# Substitutions in a nanobody against SdhE

The target was the FAD assembly factor SdhE from Alphaproteobacteria.

Target sequence: MTQAETQPDAAETRLKRLRFRAWHRGIKEMDIILGSFADKELAGLGADDLDRFEALLEVPDTQLYNWVSGREPVEDAHDHDLFRRICAFEDLSSRI

Starting nanobody, numbered sequentially: EVQLVESGGGLVQPGGSLTLSCAASGFDFKYAALAWYRQAPGKKRELVAGITGSGGAVYMDSVKGRFTISRDNAKNSVYLQMNSLRAEDTAVYYCATLAIIDDGLRSVWGQGTLVTVSS

Folding the sequences together gives this model.
């Protein structure tokens, strides 16, 4: 039995789940940063970047806040182009 | 007080080069992410390049290979080296960062520096 690729409905379901998780982190600023990024960019990400985004969502809120705010350096595993785009995302400036 | 001050803008011919500087003060610069944006007349402001505290960079497609963002933590400064400039690069360039002000994370913007590329 050959493995089938993910159906479009499953891919849409994954995107909806990631957007929901991004908006429901617990820290207001993190919700806005990650949620707004997901609303605008998530549908355009390739599979590797979706995996990276999902991995970032597994990071505890306080740690992610410390990375984005510059209190602590980002861990090497998450220091990739996607994280850099999130840190530079302009939507926070328009909302705050 | 958190401040970003851009400098280095000017008039340059197509194909020329220019280096923009952004001097930061009033916050802990060491791990802060900073970005350059630009806004051309009649257009929305757009991200040009970003740099994290580790020195990792991201670029918009139209400037990849031509522009380089870098940082110097000893000088609390971020730079944008712009090579092979084109007329469409004409814009006001802004430096921006996220900083904690009071108990909230806020965007901070500089005043902007004008780059004009004229044939």
């Amino acid at each position: 039995m050959t493995q089938a690729e993910t159906q479009p409905d499953a891919a849409e379901t994954r995107l909806k789940r990631l957007r929901f998780r991004a908006w429901h982190r617990g820290i207001k600023e993190m919700d806005i940063i990650l949620g707004s990024f997901a609303d605008k960019e998530l549908a355009g990400l390739g599979a590797d970047d979706l995996d990276r985004f999902e991995a970032l969502l597994e990071v505890p809120d306080t740690q992610l806040y410390n990375w984005v705010s510059g209190r602590e350096p980002v861990e090497d595993a998450h220091d990739h182009d996607l994280f850099r785009r999130i840190c530079a995302f302009e939507d926070l400036s328009s909302r705050i | 007080e958190v401040q970003l001050v851009e400098s280095g803008g000017g008039l340059v011919q197509p194909g020329g080069s220019l280096t923009l500087s952004c001097a930061a003060s009033g916050f802990d610069f060491k791990y802060a992410a900073l970005a350059w944006y630009r806004q051309a007349p009649g257009k929305k402001r757009e991200l040009v390049a970003g740099i994290t505290g580790s020195g990792g960079a991201v670029y918009m497609d139209s400037v990849k290979g031509r522009f380089t963002i870098s940082r110097d933590n000893a000088k609390n400064s971020v730079y944008l080296q712009m090579n092979s400039l084109r007329a469409e690069d004409t814009a006001v360039y802004y430096c921006a960062t996220l900083a904690i002000i009071d108990d909230g994370l806020r965007s901070v913007w500089g005043q902007g520096t004008l780059v004009t590329v004229s044939s």

All structures and binding effects described here were predicted by computation, and none was measured.

## 1. Leu105 to Asp

The predicted effect of Leu105 to Asp on affinity was strongly detrimental. In the starting template, this CDR3 leucine lay against target Glu29, Tyr65, Ser69 and Leu92, with a backbone hydrogen bond to Glu29. The variant could not be placed reliably, possibly because it brought a negative charge into a partly nonpolar site beside a glutamate.

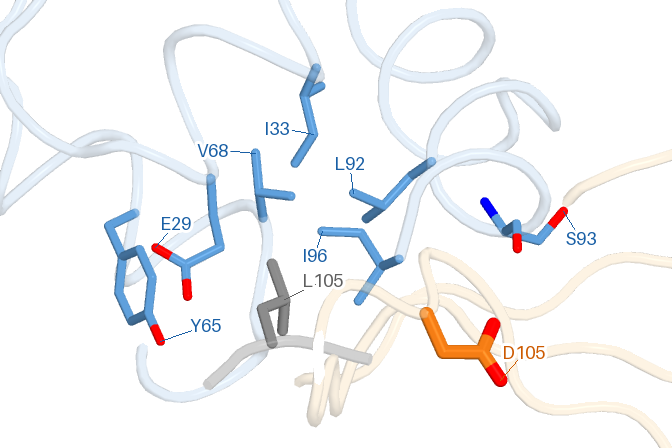
Leu105 (gray) to Asp (orange), overlaid on the template's pose, with target residues in blue, including Glu29, Tyr65 and Leu92. These views use one predicted model apiece and draw its polar contacts as dashes; the discussion ignores those that don't recur across predictions.

## 2. Ala35 to Leu

With Ala35 to Leu in CDR1, the modelled grip on the target loosened greatly. Alanine had only grazed target Ala88, and leucine left no dependable binding arrangement. The position probably lacked room for the larger side chain.

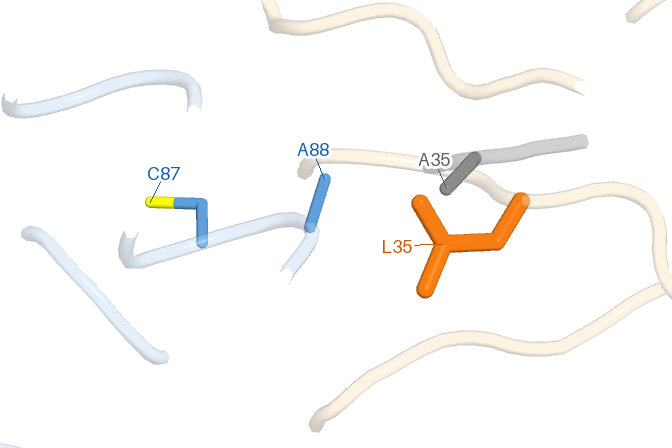
Ala35 to Leu beside target Cys87 and Ala88.

## 3. Leu105 to Val

Calculations indicated that Leu105 to Val was roughly neutral toward complex formation. In a shifted pose, valine kept target Glu29 and Leu92 as neighbors and added Ile32, but lost Tyr65, Ser69 and the backbone hydrogen bond. Contacts elsewhere were both gained and lost. The contrast with aspartate suggested that nonpolar character mattered more here than exact shape. The template was unchanged.

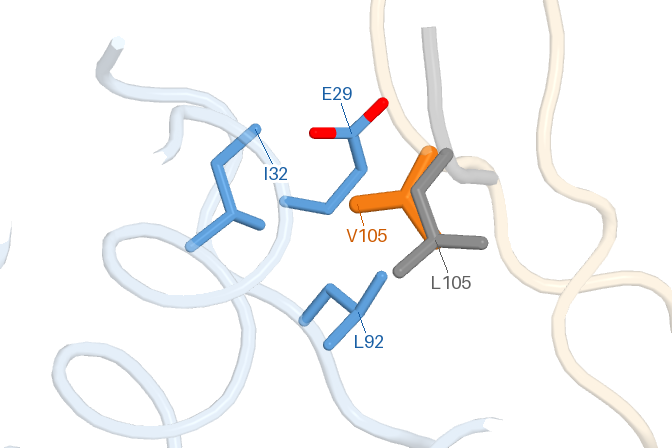
Leu105 to Val, with the template overlaid on the new pose, near target Glu29, Ile32 and Leu92.

## 4. Gly56 to Trp

Gly56 to Trp yielded a far looser binder in the prediction. This CDR2 glycine had made marginal contact with target Arg84, and no convincing complex emerged with tryptophan. The loop may have needed glycine's small size or its unusual backbone freedom.

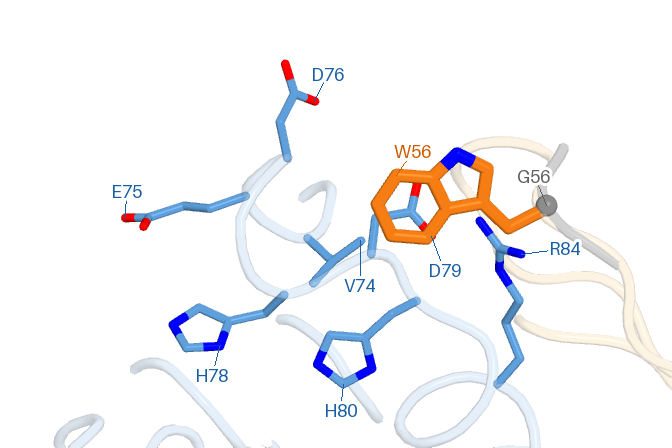
Gly56 to Trp, overlaid on the template's pose, near target His78, Asp79 and Arg84.

## 5. Thr52 to Tyr

The Thr52 to Tyr variant was expected to bind much more weakly than the template. Thr52 in CDR2 had rested against Arg84 on a target helix, whereas the variant found no well-defined pose. A long, rigid aromatic side chain was probably too much for this space.

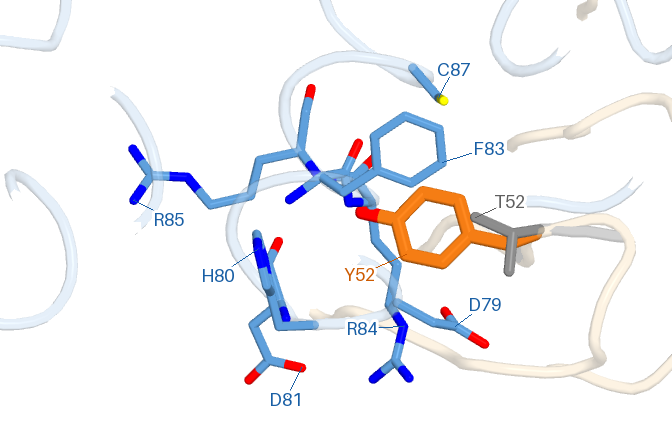
Thr52 to Tyr, overlaid on the template's pose, near target Phe83, Arg84 and Cys87.

## 6. Leu98 to Arg

The computed effect of Leu98 to Arg on affinity was beneficial. The CDR3 leucine had contacted target Leu92. Arginine instead lay against target Ile33 and hydrogen-bonded to the backbone of Cys87 and Phe89. Its long stem and hydrogen-bond-donating tip plausibly suited the carbonyl groups exposed where the target helix ended.

Elsewhere, target Leu92 lost contact with binder Leu105 but met framework Tyr37 and Arg45. This variant became the template.

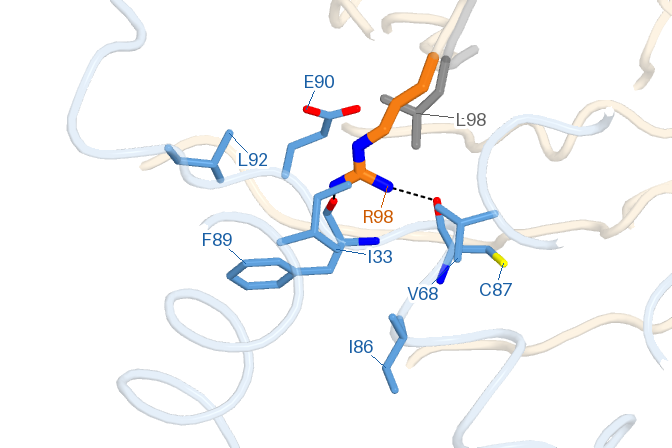
Leu98 to Arg among target Ile33, Cys87, Phe89 and Leu92.

## 7. Ala32 to Val

The predicted grip of the Ala32 to Val variant loosened. This CDR1 position traded a faint contact with target Gly70 for one with Ser69, and binder Tyr37 parted from target Leu92. The added bulk bought no substantial packing, although these small changes did not clearly explain the decline.

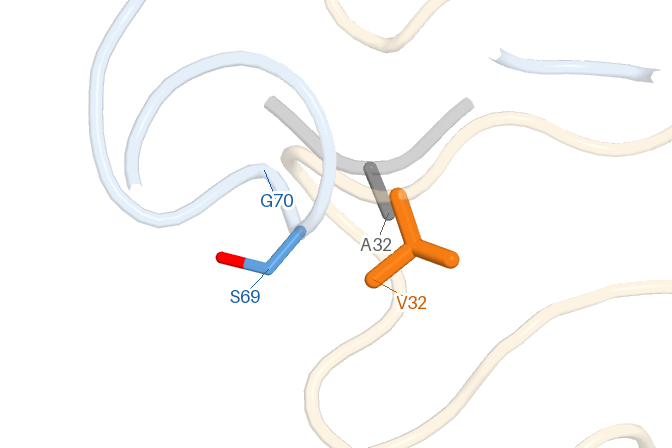
Ala32 to Val beside target Ser69 and Gly70.

## 8. Ala33 to Pro, Thr52 to Leu and Ser107 to Ile

Calculations indicated that Ala33 to Pro, Thr52 to Leu and Ser107 to Ile together favored complex formation. Pro33 in CDR1 kept the contact with target Cys87 and added Val68. Binder Leu52 retained target Arg84 and Cys87 and reached Phe83. In CDR3, Ile107 gave up serine's hydrogen bond to target Glu90 and settled against Ser94.

Framework Arg45 also gained a salt bridge to target Glu90, and the backbone of binder Ala57 bonded to target Arg84. Fuller coverage of nonpolar surface may have helped, but no single substitution could be credited. All three entered the template.

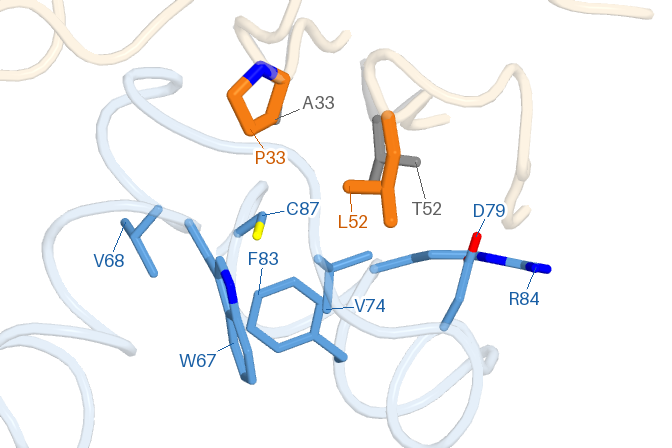
Thr52 to Leu and Ala33 to Pro, with target Val68, Phe83, Arg84 and Cys87.

## 9. Ile100 to Val

Ile100 to Val yielded a binder predicted to be about equivalent to the template. The CDR3 isoleucine had leaned on target Arg71, while the shorter valine only brushed Arg71 and Tyr65. Binder Ala35 lost its contact with target Ala88, and binder Tyr37 its hydrogen bond to the target Glu90 backbone. These losses apparently cost little, but the template kept Ile100.

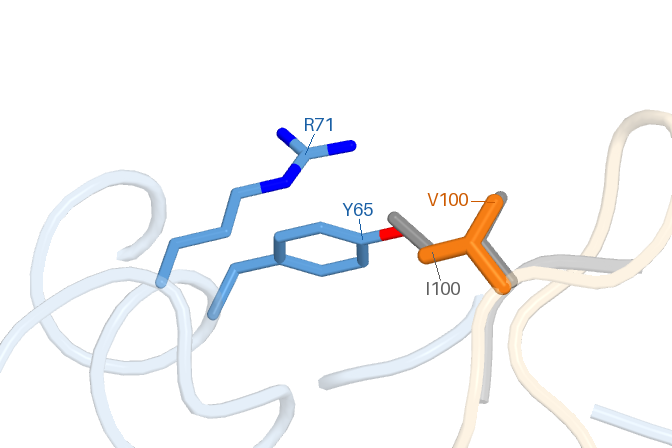
Ile100 to Val near target Tyr65 and Arg71.

## 10. Ala57 to Asp

The Ala57 to Asp variant was expected to show weaker binding than the template. Both versions of this CDR2 residue made a backbone hydrogen bond to target Arg84, so the contacts did not explain the result. Despite the nearby arginine, the added negative charge formed no salt bridge.

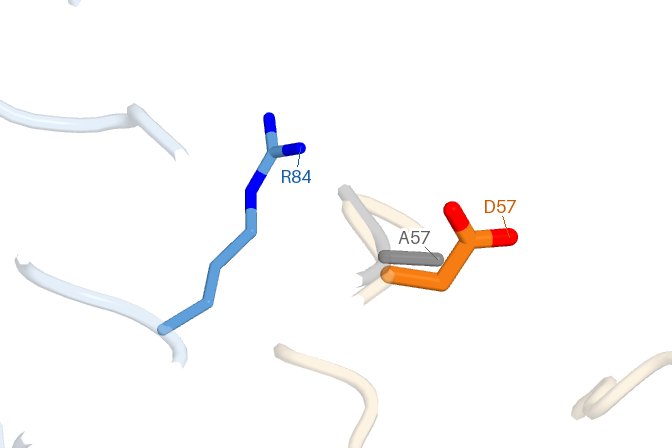
Ala57 to Asp beside target Arg84.

## 11. Tyr31 to Phe, Pro33 to Val and Arg98 to Met

The joint effect of Tyr31 to Phe, Pro33 to Val and Arg98 to Met on predicted affinity was strongly detrimental. Phe31 in CDR1 preserved the contacts with target Gly70, Glu72 and Pro73, while binder Val33 exchanged target Val68 for Phe89. Binder Met98 touched target Ile33, Val68 and Phe89, but lacked arginine's hydrogen bonds and the salt bridge it had by then formed with target Asp91.

The bridge from binder Arg45 to target Glu90 also disappeared. Lost polar anchoring was a plausible cause, though the substitutions were not tested separately.

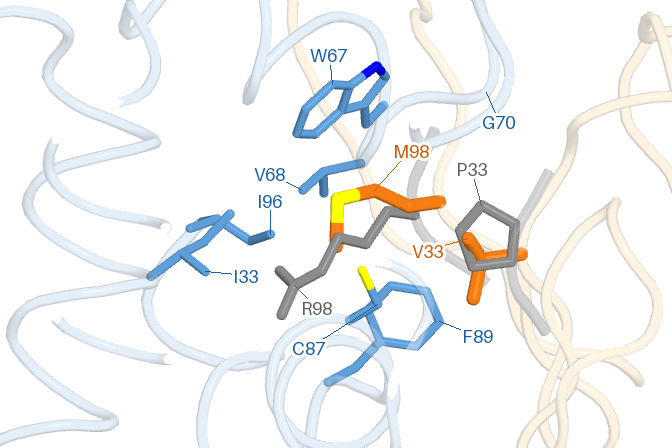
Arg98 to Met and Pro33 to Val, with target Ile33, Val68, Cys87 and Phe89.

## 12. Leu52 to Phe

With Leu52 to Phe, the computed grip loosened sharply. Leucine had fitted against target Phe83, Arg84 and Cys87, but phenylalanine gave no trustworthy placement. Together with the tyrosine result, this pointed to the aromatic ring, rather than the hydroxyl group, as the likely obstacle.

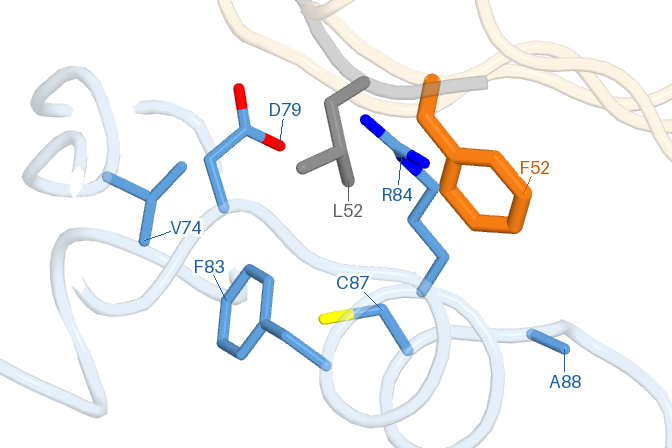
Leu52 to Phe near target Phe83, Arg84 and Cys87.

## 13. Gly56 to Gln

Calculations indicated that Gly56 to Gln strongly disfavored complex formation. Glycine had only skimmed target Asp79 and Arg84, whereas glutamine lay along Arg84 and hydrogen-bonded to it. However, binder Ala57 lost its backbone bond to that arginine, and binder Val58 separated from target Asp81. As with tryptophan, adding a side chain appeared to disturb the seating of CDR2.

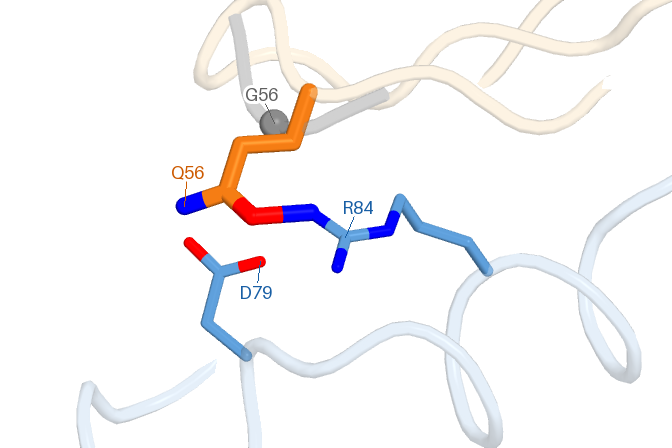
Gly56 to Gln beside target Asp79 and Arg84.

## 14. Ala96 to Met

Ala96 to Met yielded a binder predicted to be tighter. Alanine, at the base of CDR3, had made no consistent target contact, while methionine lightly touched target Ala88, Phe89 and Glu90. The flexible side chain may have filled a gap, though such faint contacts offered only a partial explanation. The substitution was carried into the template.

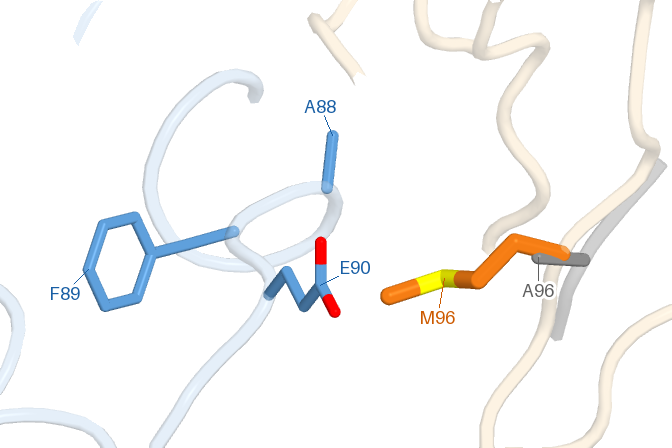
Ala96 to Met near target Ala88, Phe89 and Glu90.

## 15. Leu52 to Ile, Ile100 to Leu and Ile107 to Ser

The variant combining Leu52 to Ile, Ile100 to Leu and Ile107 to Ser was expected to bind more weakly than the template. Binder Ile52 kept leucine's target neighbors, and position 100 remained peripheral. Binder Ser107 replaced packing against target Glu90 and Ser94 with a hydrogen bond to Glu90.

That glutamate also gained a salt bridge with binder Arg98 and lost packing with binder Tyr37. Poorer fit may have outweighed the new polar contacts, but the responsible substitution could not be identified.

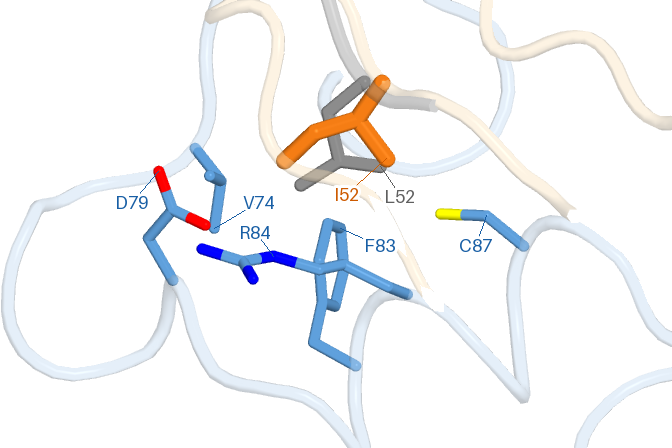
Leu52 to Ile among target Phe83, Arg84 and Cys87.

## 16. Arg98 to Asn

The modelled effect of Arg98 to Asn on affinity was severely detrimental. Asparagine made only glancing contact with target Ile86, Cys87 and Phe89, losing the hydrogen bonds to the target backbone, the packing against Ile33 and the bridge to Asp91. Binder Tyr31 and Pro33 lost contacts too. Polarity alone seemed insufficient without arginine's reach and charge.

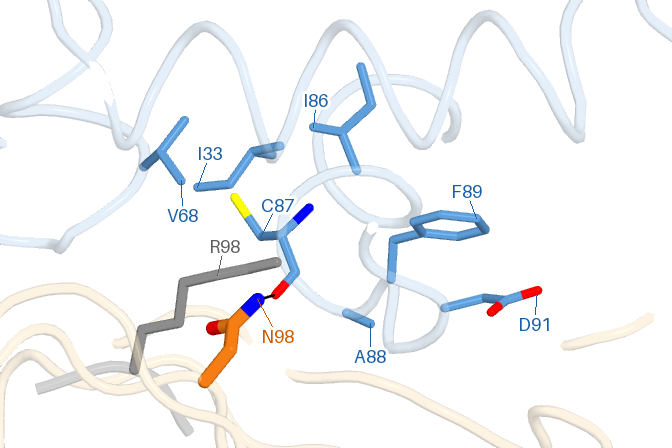
Arg98 to Asn among target Ile33, Cys87, Phe89 and Asp91.

## Final design and predicted preferences of SdhE

Variant 14 was the best overall and was predicted to bind far better than the starting nanobody, with a confidently modelled interface. It carried Ala33 to Pro, Thr52 to Leu, Ala96 to Met, Leu98 to Arg and Ser107 to Ile.

Final sequence: EVQLVESGGGLVQPGGSLTLSCAASGFDFKYAPLAWYRQAPGKKRELVAGILGSGGAVYMDSVKGRFTISRDNAKNSVYLQMNSLRAEDTAVYYCMTRAIIDDGLRIVWGQGTLVTVSS

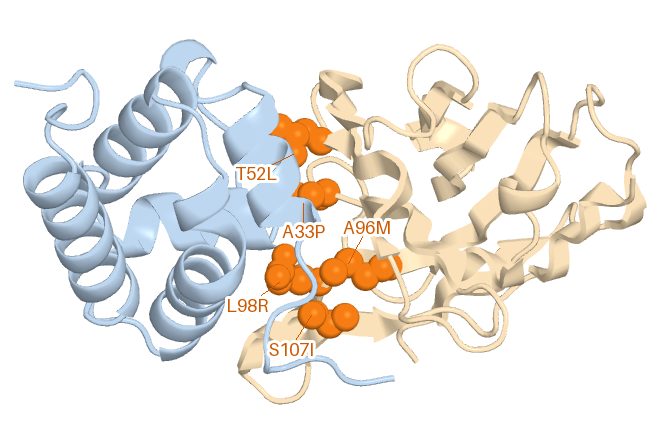
The final complex, with the target in pale blue, the binder in pale orange and the substituted side chains as orange spheres.

The predictions favored arginine at binder position 98, able to reach the target backbone at Cys87 and Phe89 and to pair with Asp91. They also favored methionine at 96 and, as a group, nonpolar Pro33, Leu52 and Ile107. Position 105 accepted either leucine or valine. Around these positions, binder Tyr31 covered the target loop from Gly70 to Pro73, CDR2 engaged target Asp79 and Arg84, and framework Tyr37, Arg45, Leu47 and Trp109 between them held target Ala88 and Glu90.

In the binder, the predictions disfavored aromatic rings at 52, aspartate at 57 or 105, asparagine at 98, and the larger residues tried in place of Ala32, Ala35 and Gly56. An added hydrogen bond or salt bridge was no assurance of stronger predicted binding when existing contacts were lost alongside it.